# Changes to an antibody Fv modelled against toxin CcdB

The target was toxin CcdB from Pseudomonadota.

Target sequence: MARFDVFLGSGNAPYLLDVQANELSDLNTRVVVPLIPVSEAPKPAQALNPIFKVDGAQCVMVTQYLAAIPAKTLKKATCSLADRRDEITAALDLLFFGF

Starting Fv, with the heavy and light chains each numbered sequentially: VH: DVQLQESGPSLVKPSQTLSLTCSVTGDSIINRSWSWIRKFPGNRLEYMGYVFIFGNTLYNPSLKSRISITRDTSKNQYYLDLNSVTTEDTATYYCANYSGEYWGQGTLVTVSA VL: DIVLTQSPATLSVTPGNSVSLSCRASQSVDNWFHWYQQKSHESPRLLIKYASELASGIPSRFSGSGSGTDFTLSINSVETEDFGMYFCQQFDINSSTFGGGTKLEIK

Co-folded model of the target and the binder:
Amino acid sequence: MARFDVFLGSGNAPYLLDVQANELSDLNTRVVVPLIPVSEAPKPAQALNPIFKVDGAQCVMVTQYLAAIPAKTLKKATCSLADRRDEITAALDLLFFGF
Amino acid sequence: DVQLQESGPSLVKPSQTLSLTCSVTGDSIINRSWSWIRKFPGNRLEYMGYVFIFGNTLYNPSLKSRISITRDTSKNQYYLDLNSVTTEDTATYYCANYSGEYWGQGTLVTVSA
Amino acid sequence: DIVLTQSPATLSVTPGNSVSLSCRASQSVDNWFHWYQQKSHESPRLLIKYASELASGIPSRFSGSGSGTDFTLSINSVETEDFGMYFCQQFDINSSTFGGGTKLEIK
């Protein structure tokens, strides 16, 4: 698994976006952020909650709901958002540093 | 076809906790985000709170100290607990999904001594 | 909190005529905004979602317009089943609020 990989969550949604640095891949936990279909998500805030297309659906990255989960619960990635890394890292920077 | 049904007491005494159940059929509650809304005498609607698809909640700030919304996925139910009620909490209580497409029929709860 | 102001409070109309109901938000809500109808002794019914999208099963005589702070619900050729209360709802990041409602009644 790699940073910016997207995994299926429980049920139909949410998806889980892996945001943990690859240098920390030997830990038994991964930090993930939910990717939630727009119809089921809180209203997105500016740069904090960017929207990505995942499996044909518009999903909100709900950055403020990040969580650590056991690494072994992350199975096969469905896709990667590595090509959108600048938006993802900007959202995390906004959450942690305000800018 | 998704259907919602409120259940619980119709009369609660002041200072007690109001507890309501929403029973959902036609979909699993883990697939959607859910809400509680109430309608006061005089036709004023108030959003009370949401429980989102991954379990986090968002509460109306005016209720934040008194409200709890929880889920039981094995029973396909979600719940409202409103603590320390007063007569001002007399209202018709609705469960609904977050996007507002499906509503329960509503249950009148009267708070009186 | 974002305040939604609906006007008029009451609107009297003869069936067959067209009407518009207004909802103004105290801050921009972009298009995160819904319209509902509620008849006596019934639950609210979603009419318009995201300011302008007609909800499933709603007749095309209903339409919504606006974005930001000014929103309008239009009913072309009002029918007798359309009388009742109409509410707007907005979604903010931290909360949601409803407008005070507009009563649509027979003239």

Every structure and outcome here came from a computational prediction, and none was measured in an assay.

## Heavy I53P and light V29I/F91L/I93T

The mutant combining heavy I53P with light V29I/F91L/I93T ranked lower than the starting design, which remained the incumbent. Heavy I53 had rested against target I36 and light I93 against target A45, while light V29 and F91 had only grazed target K43. The mutant could not be placed reliably on the target. Proline may have distorted CDR-H2, but the four changes were not separated.

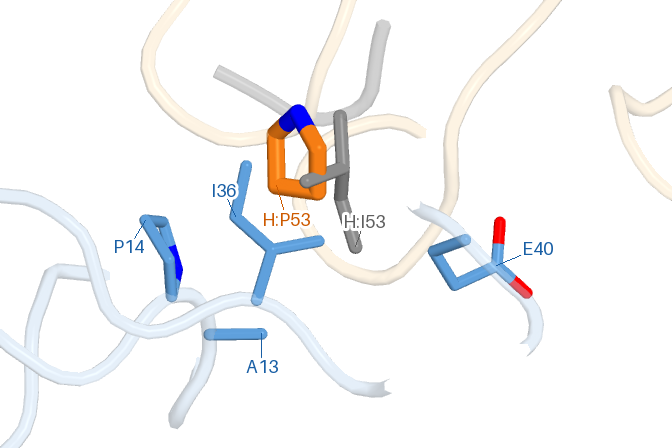
Heavy I53P is shown with the old side chain in gray, the new one in orange, and target A13, P14, I36 and E40 in blue. Here and below, any dashes link polar atoms that lie close in one sampled model; the text counts only contacts that most of the models share.

## Light I93L

Light I93L scored about level with the incumbent and was not kept. Leucine met target A45 as isoleucine had, consistent with their similar size and hydrophobicity. Away from this CDR-L3 position, light Y50 gained contact with target V38 and light D30 lost its salt bridge to target K43, shifts that may have offset each other.

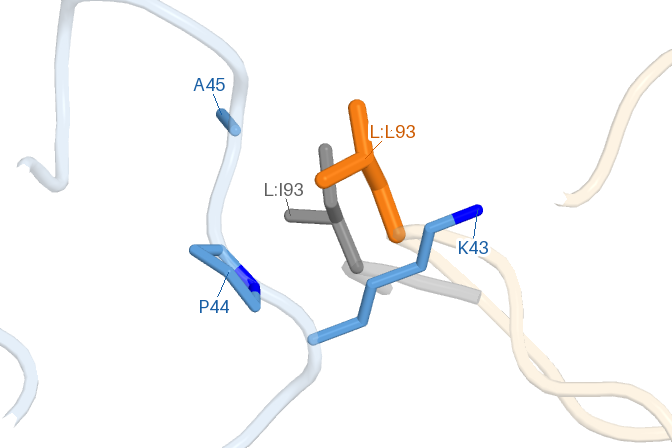
Light I93L is shown beside target K43, P44 and A45.

## Heavy N31R and light S28T

Heavy N31R with light S28T ranked higher, and this mutant became the incumbent. In CDR-H1, the arginine only brushed target G11 and E40, just as the asparagine had. In CDR-L1, the serine had made marginal contact with target K43, and the threonine made no persistent contact. These contacts did not explain the gain, and neither change could be credited alone.

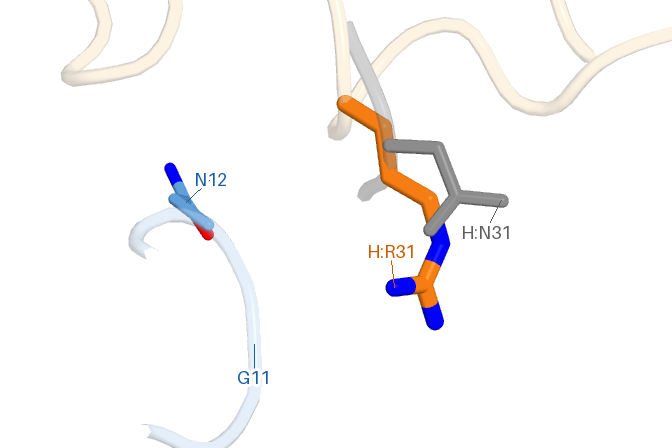
Heavy N31R is shown with target G11 and N12.

## Heavy Y98F

Heavy Y98F scored below the incumbent and was dropped. The CDR-H3 tyrosine had lain against target E40 and A41 and formed a hydrogen bond to the backbone of the latter. Phenylalanine kept the packing and extended it to target P42, but the bond disappeared. Elsewhere, heavy F52 reached target I36 and light W32 reached target P42, while heavy I53 lost a backbone hydrogen bond to target N12. In this background, the extra packing apparently did not repay the lost polar contacts.

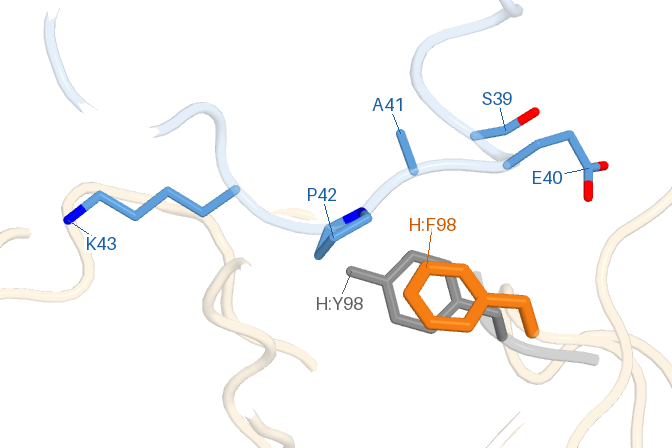
Heavy Y98F is shown alongside target S39, E40, A41, P42 and K43.

## Light F91G

By the model, light F91G made the Fv less likely to bind, so the incumbent stayed. The CDR-L3 phenylalanine had only skimmed target K43, and glycine had no lasting contact, although heavy S99 now settled against target S39. So little direct contact was lost that an indirect cause seemed plausible: the ring may have supported neighboring loops in a way that flexible glycine could not.

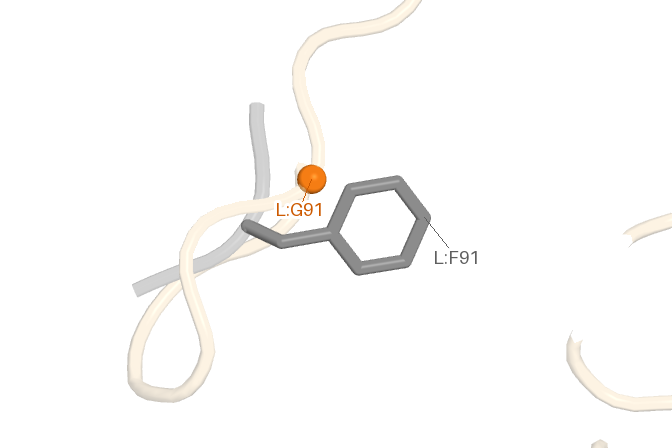
Light F91G is shown with no target residue near enough to be drawn.

## Heavy R32M/F54Y and light D30K/I93V

Heavy R32M/F54Y with light D30K/I93V ranked far lower and was discarded. In the incumbent, heavy R32 formed a salt bridge with target E40, and light D30 formed one with target K43. Heavy F54 nestled among target N12, A13, P34, I36 and Y65, and light I93 touched target A45.

The mutant had no dependable binding geometry, leaving the cause to inference. Methionine removed the charge facing target E40, lysine put a like charge opposite target K43, and tyrosine added a hydroxyl to a largely nonpolar site. Any of these could have contributed.

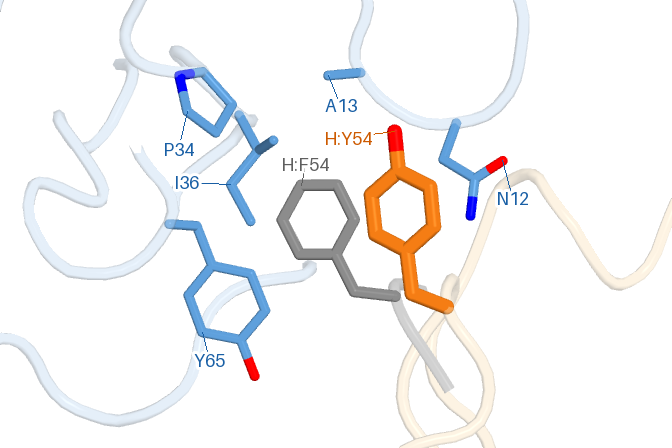
Heavy F54Y is overlaid on the earlier design's pose, with target N12, A13, P34, I36 and Y65.

## Heavy R31K/S33N/S99H and light W32Y

Together, heavy R31K/S33N/S99H and light W32Y were expected to hurt greatly, and none was retained. Heavy S33 had held target E40 through packing and backbone-mediated hydrogen bonds, and light W32 had covered target V38, K43 and P44. Heavy R31 and S99 had been peripheral. No trustworthy complex emerged for the mutant. Asparagine may have crowded target E40, and tyrosine offered a smaller aromatic face than tryptophan, but neither effect was isolated.

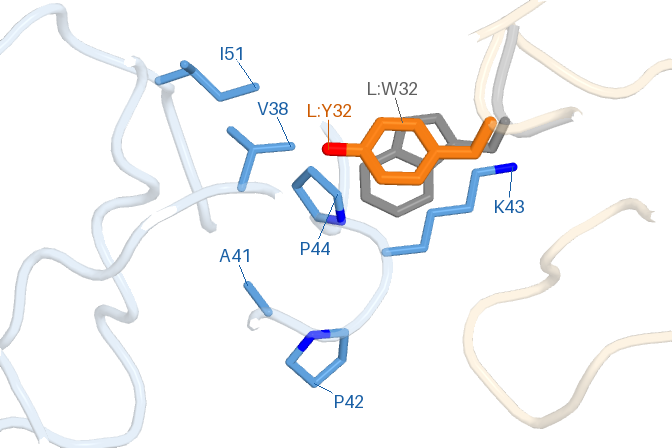
Light W32Y is placed on the earlier design's pose, with target V38, A41, P42, K43, P44 and I51.

## Heavy S33P/F52K

The heavy S33P/F52K mutant scored far below the incumbent and was set aside. Its position on the target was too uncertain to assign new contacts. Proline has neither a backbone NH nor a hydroxyl, so it probably could not reproduce the hydrogen bonds between heavy S33 and target E40. Lysine meanwhile introduced a flexible, charged side chain where the heavy F52 ring had met the nonpolar target residues A41 and P42.

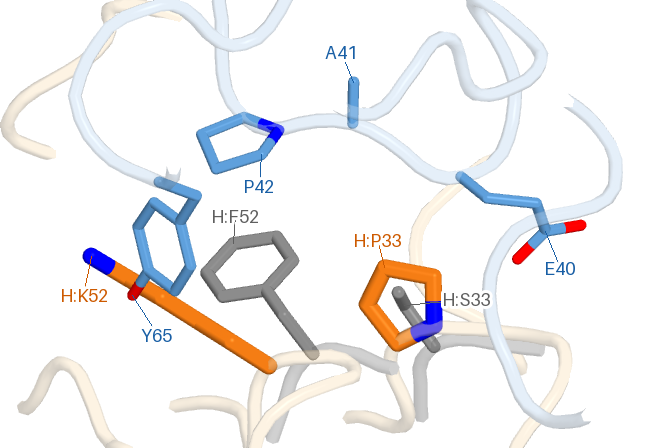
Heavy S33P/F52K is superimposed on the earlier design's pose, with target E40, A41, P42 and Y65.

## Heavy R31N/I53V/N56D and light I93E

Heavy R31N/I53V/N56D with light I93E ranked about the same as the incumbent, which was retained. Heavy N31 remained marginal. Heavy V53 kept the backbone hydrogen bond and packing with target N12, but the shorter side chain no longer reached target I36. Heavy D56 preserved the hydrogen bond to target Y65 and added packing against it. Light E93 left target A45 and only grazed target K43, while heavy S99 gained contact with target S39. Gains and losses may have balanced.

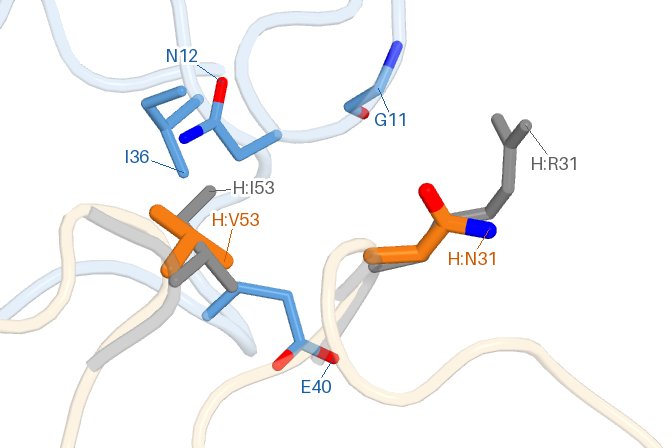
Heavy R31N/I53V is shown with target G11, N12, I36 and E40.

## Heavy S33G

Heavy S33G was expected to hurt and was not adopted. Glycine preserved the hydrogen bond from its own backbone to target E40, but lost the serine's packing on that residue and its bond to the target backbone. Because this change was made alone, it suggested that the small hydroxyl side chain contributed beyond what the CDR-H1 main chain supplied.

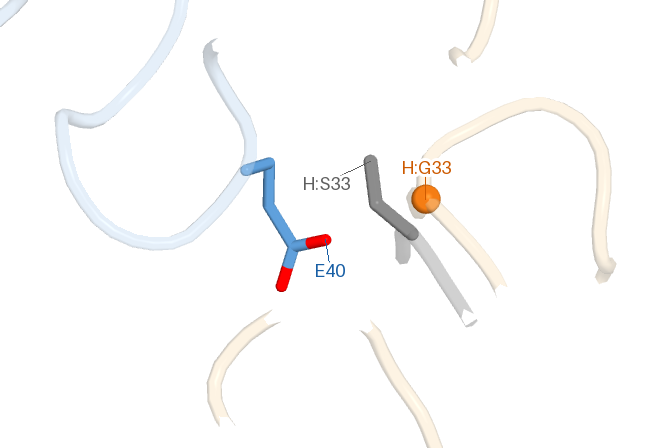
Heavy S33G is shown next to target E40.

## Heavy R32N and light Y50F

With heavy R32N and light Y50F, the Fv was far less likely to bind, by the model, and the incumbent stood. Heavy R32 had packed against target E40 and paired with its charge, while light Y50 in CDR-L2 had leaned on target V38. The mutant yielded no reliable arrangement. Loss of the salt bridge was a plausible cause, shared with the earlier mutant containing heavy R32M, although removal of the tyrosine hydroxyl could also have mattered.

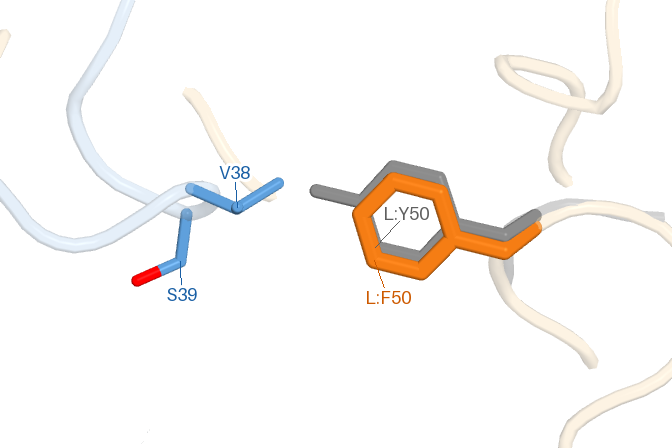
Light Y50F is overlaid on the earlier design's pose, with target V38 and S39.

## Heavy I53H/F54S and light W32A/D92K

Heavy I53H/F54S with light W32A/D92K ranked far lower and was rejected. Heavy I53 and F54 had together covered the target patch around N12, P34, I36 and Y65. Light W32 had spanned target V38, K43 and P44, with light D92 at the fringe of target K43. New contacts could not be assigned with confidence. Serine and alanine removed large aromatic surfaces from both chains, which probably weakened the modelled packing, and the added lysine may have repelled target K43.

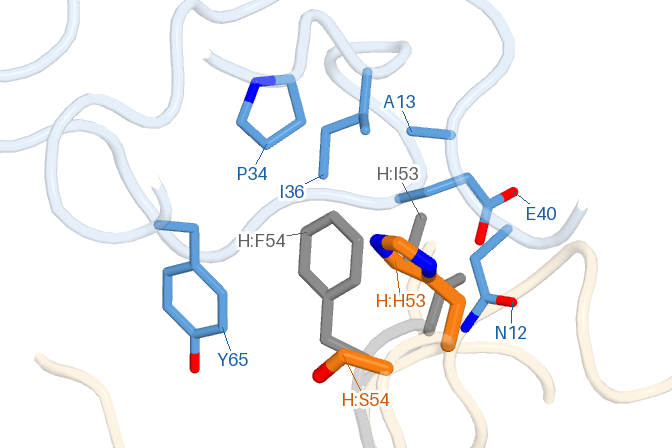
Heavy I53H/F54S is placed on the earlier design's pose, with target N12, A13, P34, I36, E40 and Y65.

## Light W32Q/F91Y

Light W32Q/F91Y scored far below the incumbent and was not carried forward. The prediction gave no dependable placement. Flexible, polar glutamine was probably a poor substitute for the indole that had lain across target V38, K43 and P44, though the added hydroxyl at light 91, near target K43, could not be excluded. Every mutant replacing light W32 had fallen sharply, but each also carried other changes.

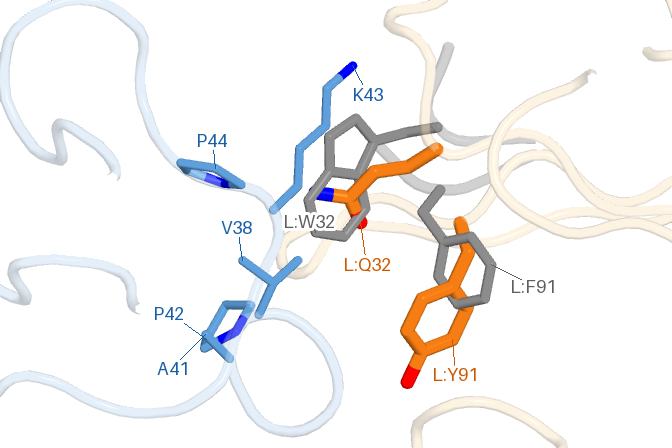
Light W32Q/F91Y is superimposed on the earlier design's pose, with target V38, A41, P42, K43 and P44.

## Light I93R

Light I93R was expected to help, and the mutant became the new incumbent. Arginine contacted target A45 as isoleucine had, presumably through the aliphatic part of its side chain. The new contacts appeared on the other chain, where heavy R31 hydrogen-bonded to the backbone of target G9 and packed against target N12 and P14. The gain belonged to this single change, but may have arisen through a small shift in how the whole Fv sat.

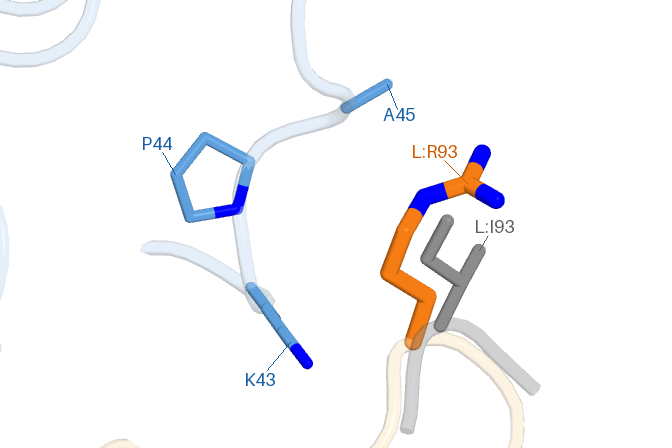
Light I93R is shown with target K43, P44 and A45.

## Heavy S99M and light Y50V

The pairing of heavy S99M with light Y50V ranked far lower, leaving the incumbent in place. Methionine reached target S39 more fully than serine had, whereas valine lost the tyrosine's contact with target V38. Heavy N56 gained packing on target Y65, and light F91 gained a backbone hydrogen bond to target K43. However, heavy R31 lost its bonds to the backbones of target G9 and G11 and its packing on target N12. Adding bulk in CDR-H3 while removing it from CDR-L2 may have tilted the Fv away from that loop.

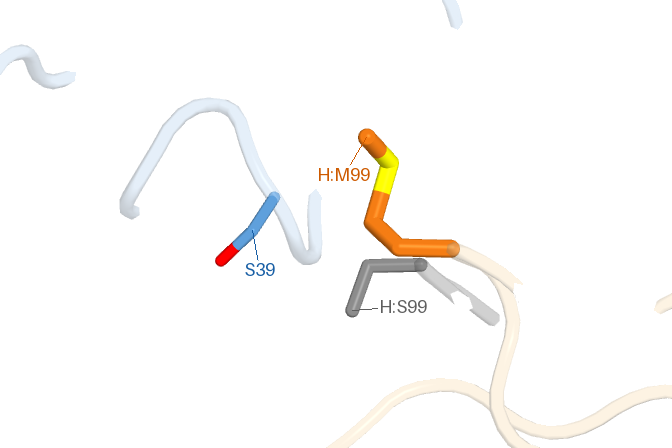
Heavy S99M is shown beside target S39.

## Heavy R31N and light T28S/F33L/R93E

Heavy R31N with light T28S/F33L/R93E was far less likely to bind, according to the model, and was discarded. Heavy N31 only brushed target G11 and N12, giving up the arginine's hydrogen bonds and packing. Light E93 lost target A45 and, like light S28, merely skimmed target K43. Light 33 had no stable target contact before or after. Although heavy F54 gained target P14, heavy I53 let go of target N12 and heavy S33 lost its packing on target E40.

Heavy N31 and light E93 had been tolerated together in an earlier mutant. They may have cost more here because this incumbent had more to lose around heavy 31, or light F33L may have disturbed the support for CDR-L1.

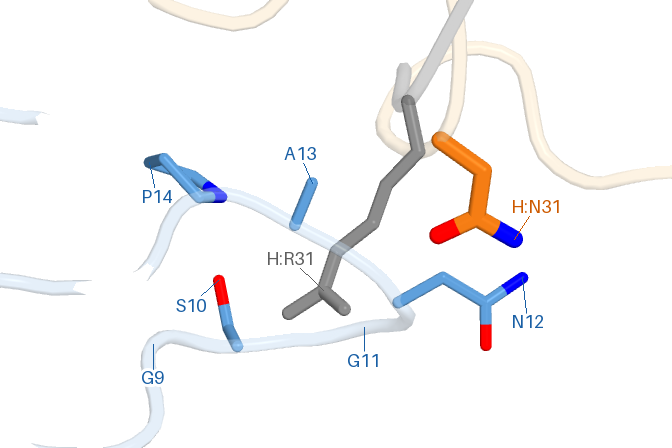
Heavy R31N is shown with target G9, S10, G11, N12, A13 and P14.

## Heavy I30E/R31Y/N56D/Y98F

Heavy I30E/R31Y/N56D/Y98F scored above the incumbent and replaced it. Heavy E30 stayed peripheral, near target N12. Heavy Y31 gave up the arginine's bonds to the target backbone but lay across target N12, A13 and P14, a surface plausibly suited to a flat ring. Heavy D56 hydrogen-bonded to and packed against target Y65, which the asparagine had only grazed; a carboxylate is a good acceptor for a phenolic hydroxyl. Heavy F98 lost target S39 and the bond to target A41, but added target P42.

Nearby, heavy F52 exchanged target P42 for I36 and Y65, heavy F54 gained target P14, and heavy I53 lost its contacts with target N12. Heavy Y98F had ranked lower alone, so it was either outweighed or better accommodated here. No single change could be credited.

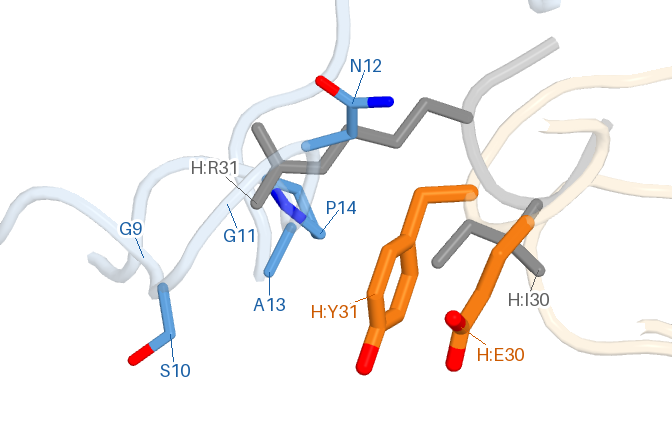
Heavy I30E/R31Y is shown with target G9, S10, G11, N12, A13 and P14.

## Heavy I30E/N31Y/N56D/Y98F and light S28T/I93R

These accumulated changes defined the best design overall, which ranked far higher than the start and had a confidently predicted interface.

Final Fv: VH: DVQLQESGPSLVKPSQTLSLTCSVTGDSIEYRSWSWIRKFPGNRLEYMGYVFIFGDTLYNPSLKSRISITRDTSKNQYYLDLNSVTTEDTATYYCANFSGEYWGQGTLVTVSA VL: DIVLTQSPATLSVTPGNSVSLSCRASQTVDNWFHWYQQKSHESPRLLIKYASELASGIPSRFSGSGSGTDFTLSINSVETEDFGMYFCQQFDRNSSTFGGGTKLEIK

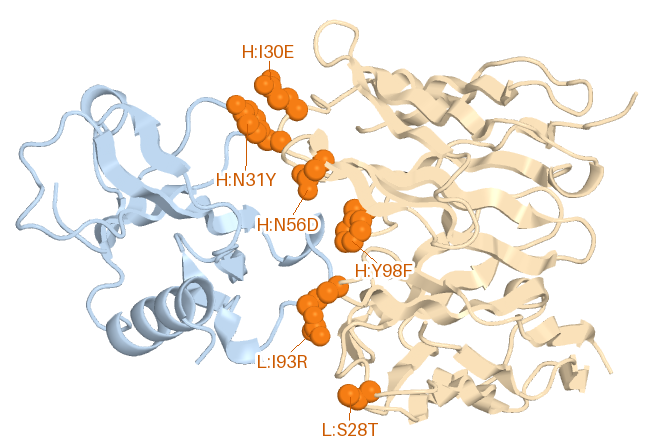
The whole final complex is shown with the target in pale blue, the binder in pale orange, and side chains differing from the start as orange spheres.

## What the predictions favored against CcdB

The predictions favored complementary charges and aromatic packing along target V38 to A45. Target E40 was held by positively charged heavy R32 and small, hydrogen-bonding heavy S33. Target K43 was met by acidic light D30, the broad ring of light W32 and the backbone of light F91. Light Y50 and an aromatic residue at heavy 98 completed this region, with small heavy S99 beside target S39. At light 93, arginine outranked isoleucine, whereas leucine made no clear difference.

On the adjoining surface, the favored design set hydrophobic heavy F52, I53 and F54 around target I36, a hydrogen-bond acceptor at heavy 56 facing target Y65, and a large side chain at heavy 31 across target N12 to P14.

The predictions disfavored glycine at heavy 33 or light 91, and heavy Y98F when made alone. Evidence from combined changes also argued against breaking either salt bridge, putting proline at heavy 33 or 53, and replacing the rings at heavy 52, heavy 54, light 32 or light 50.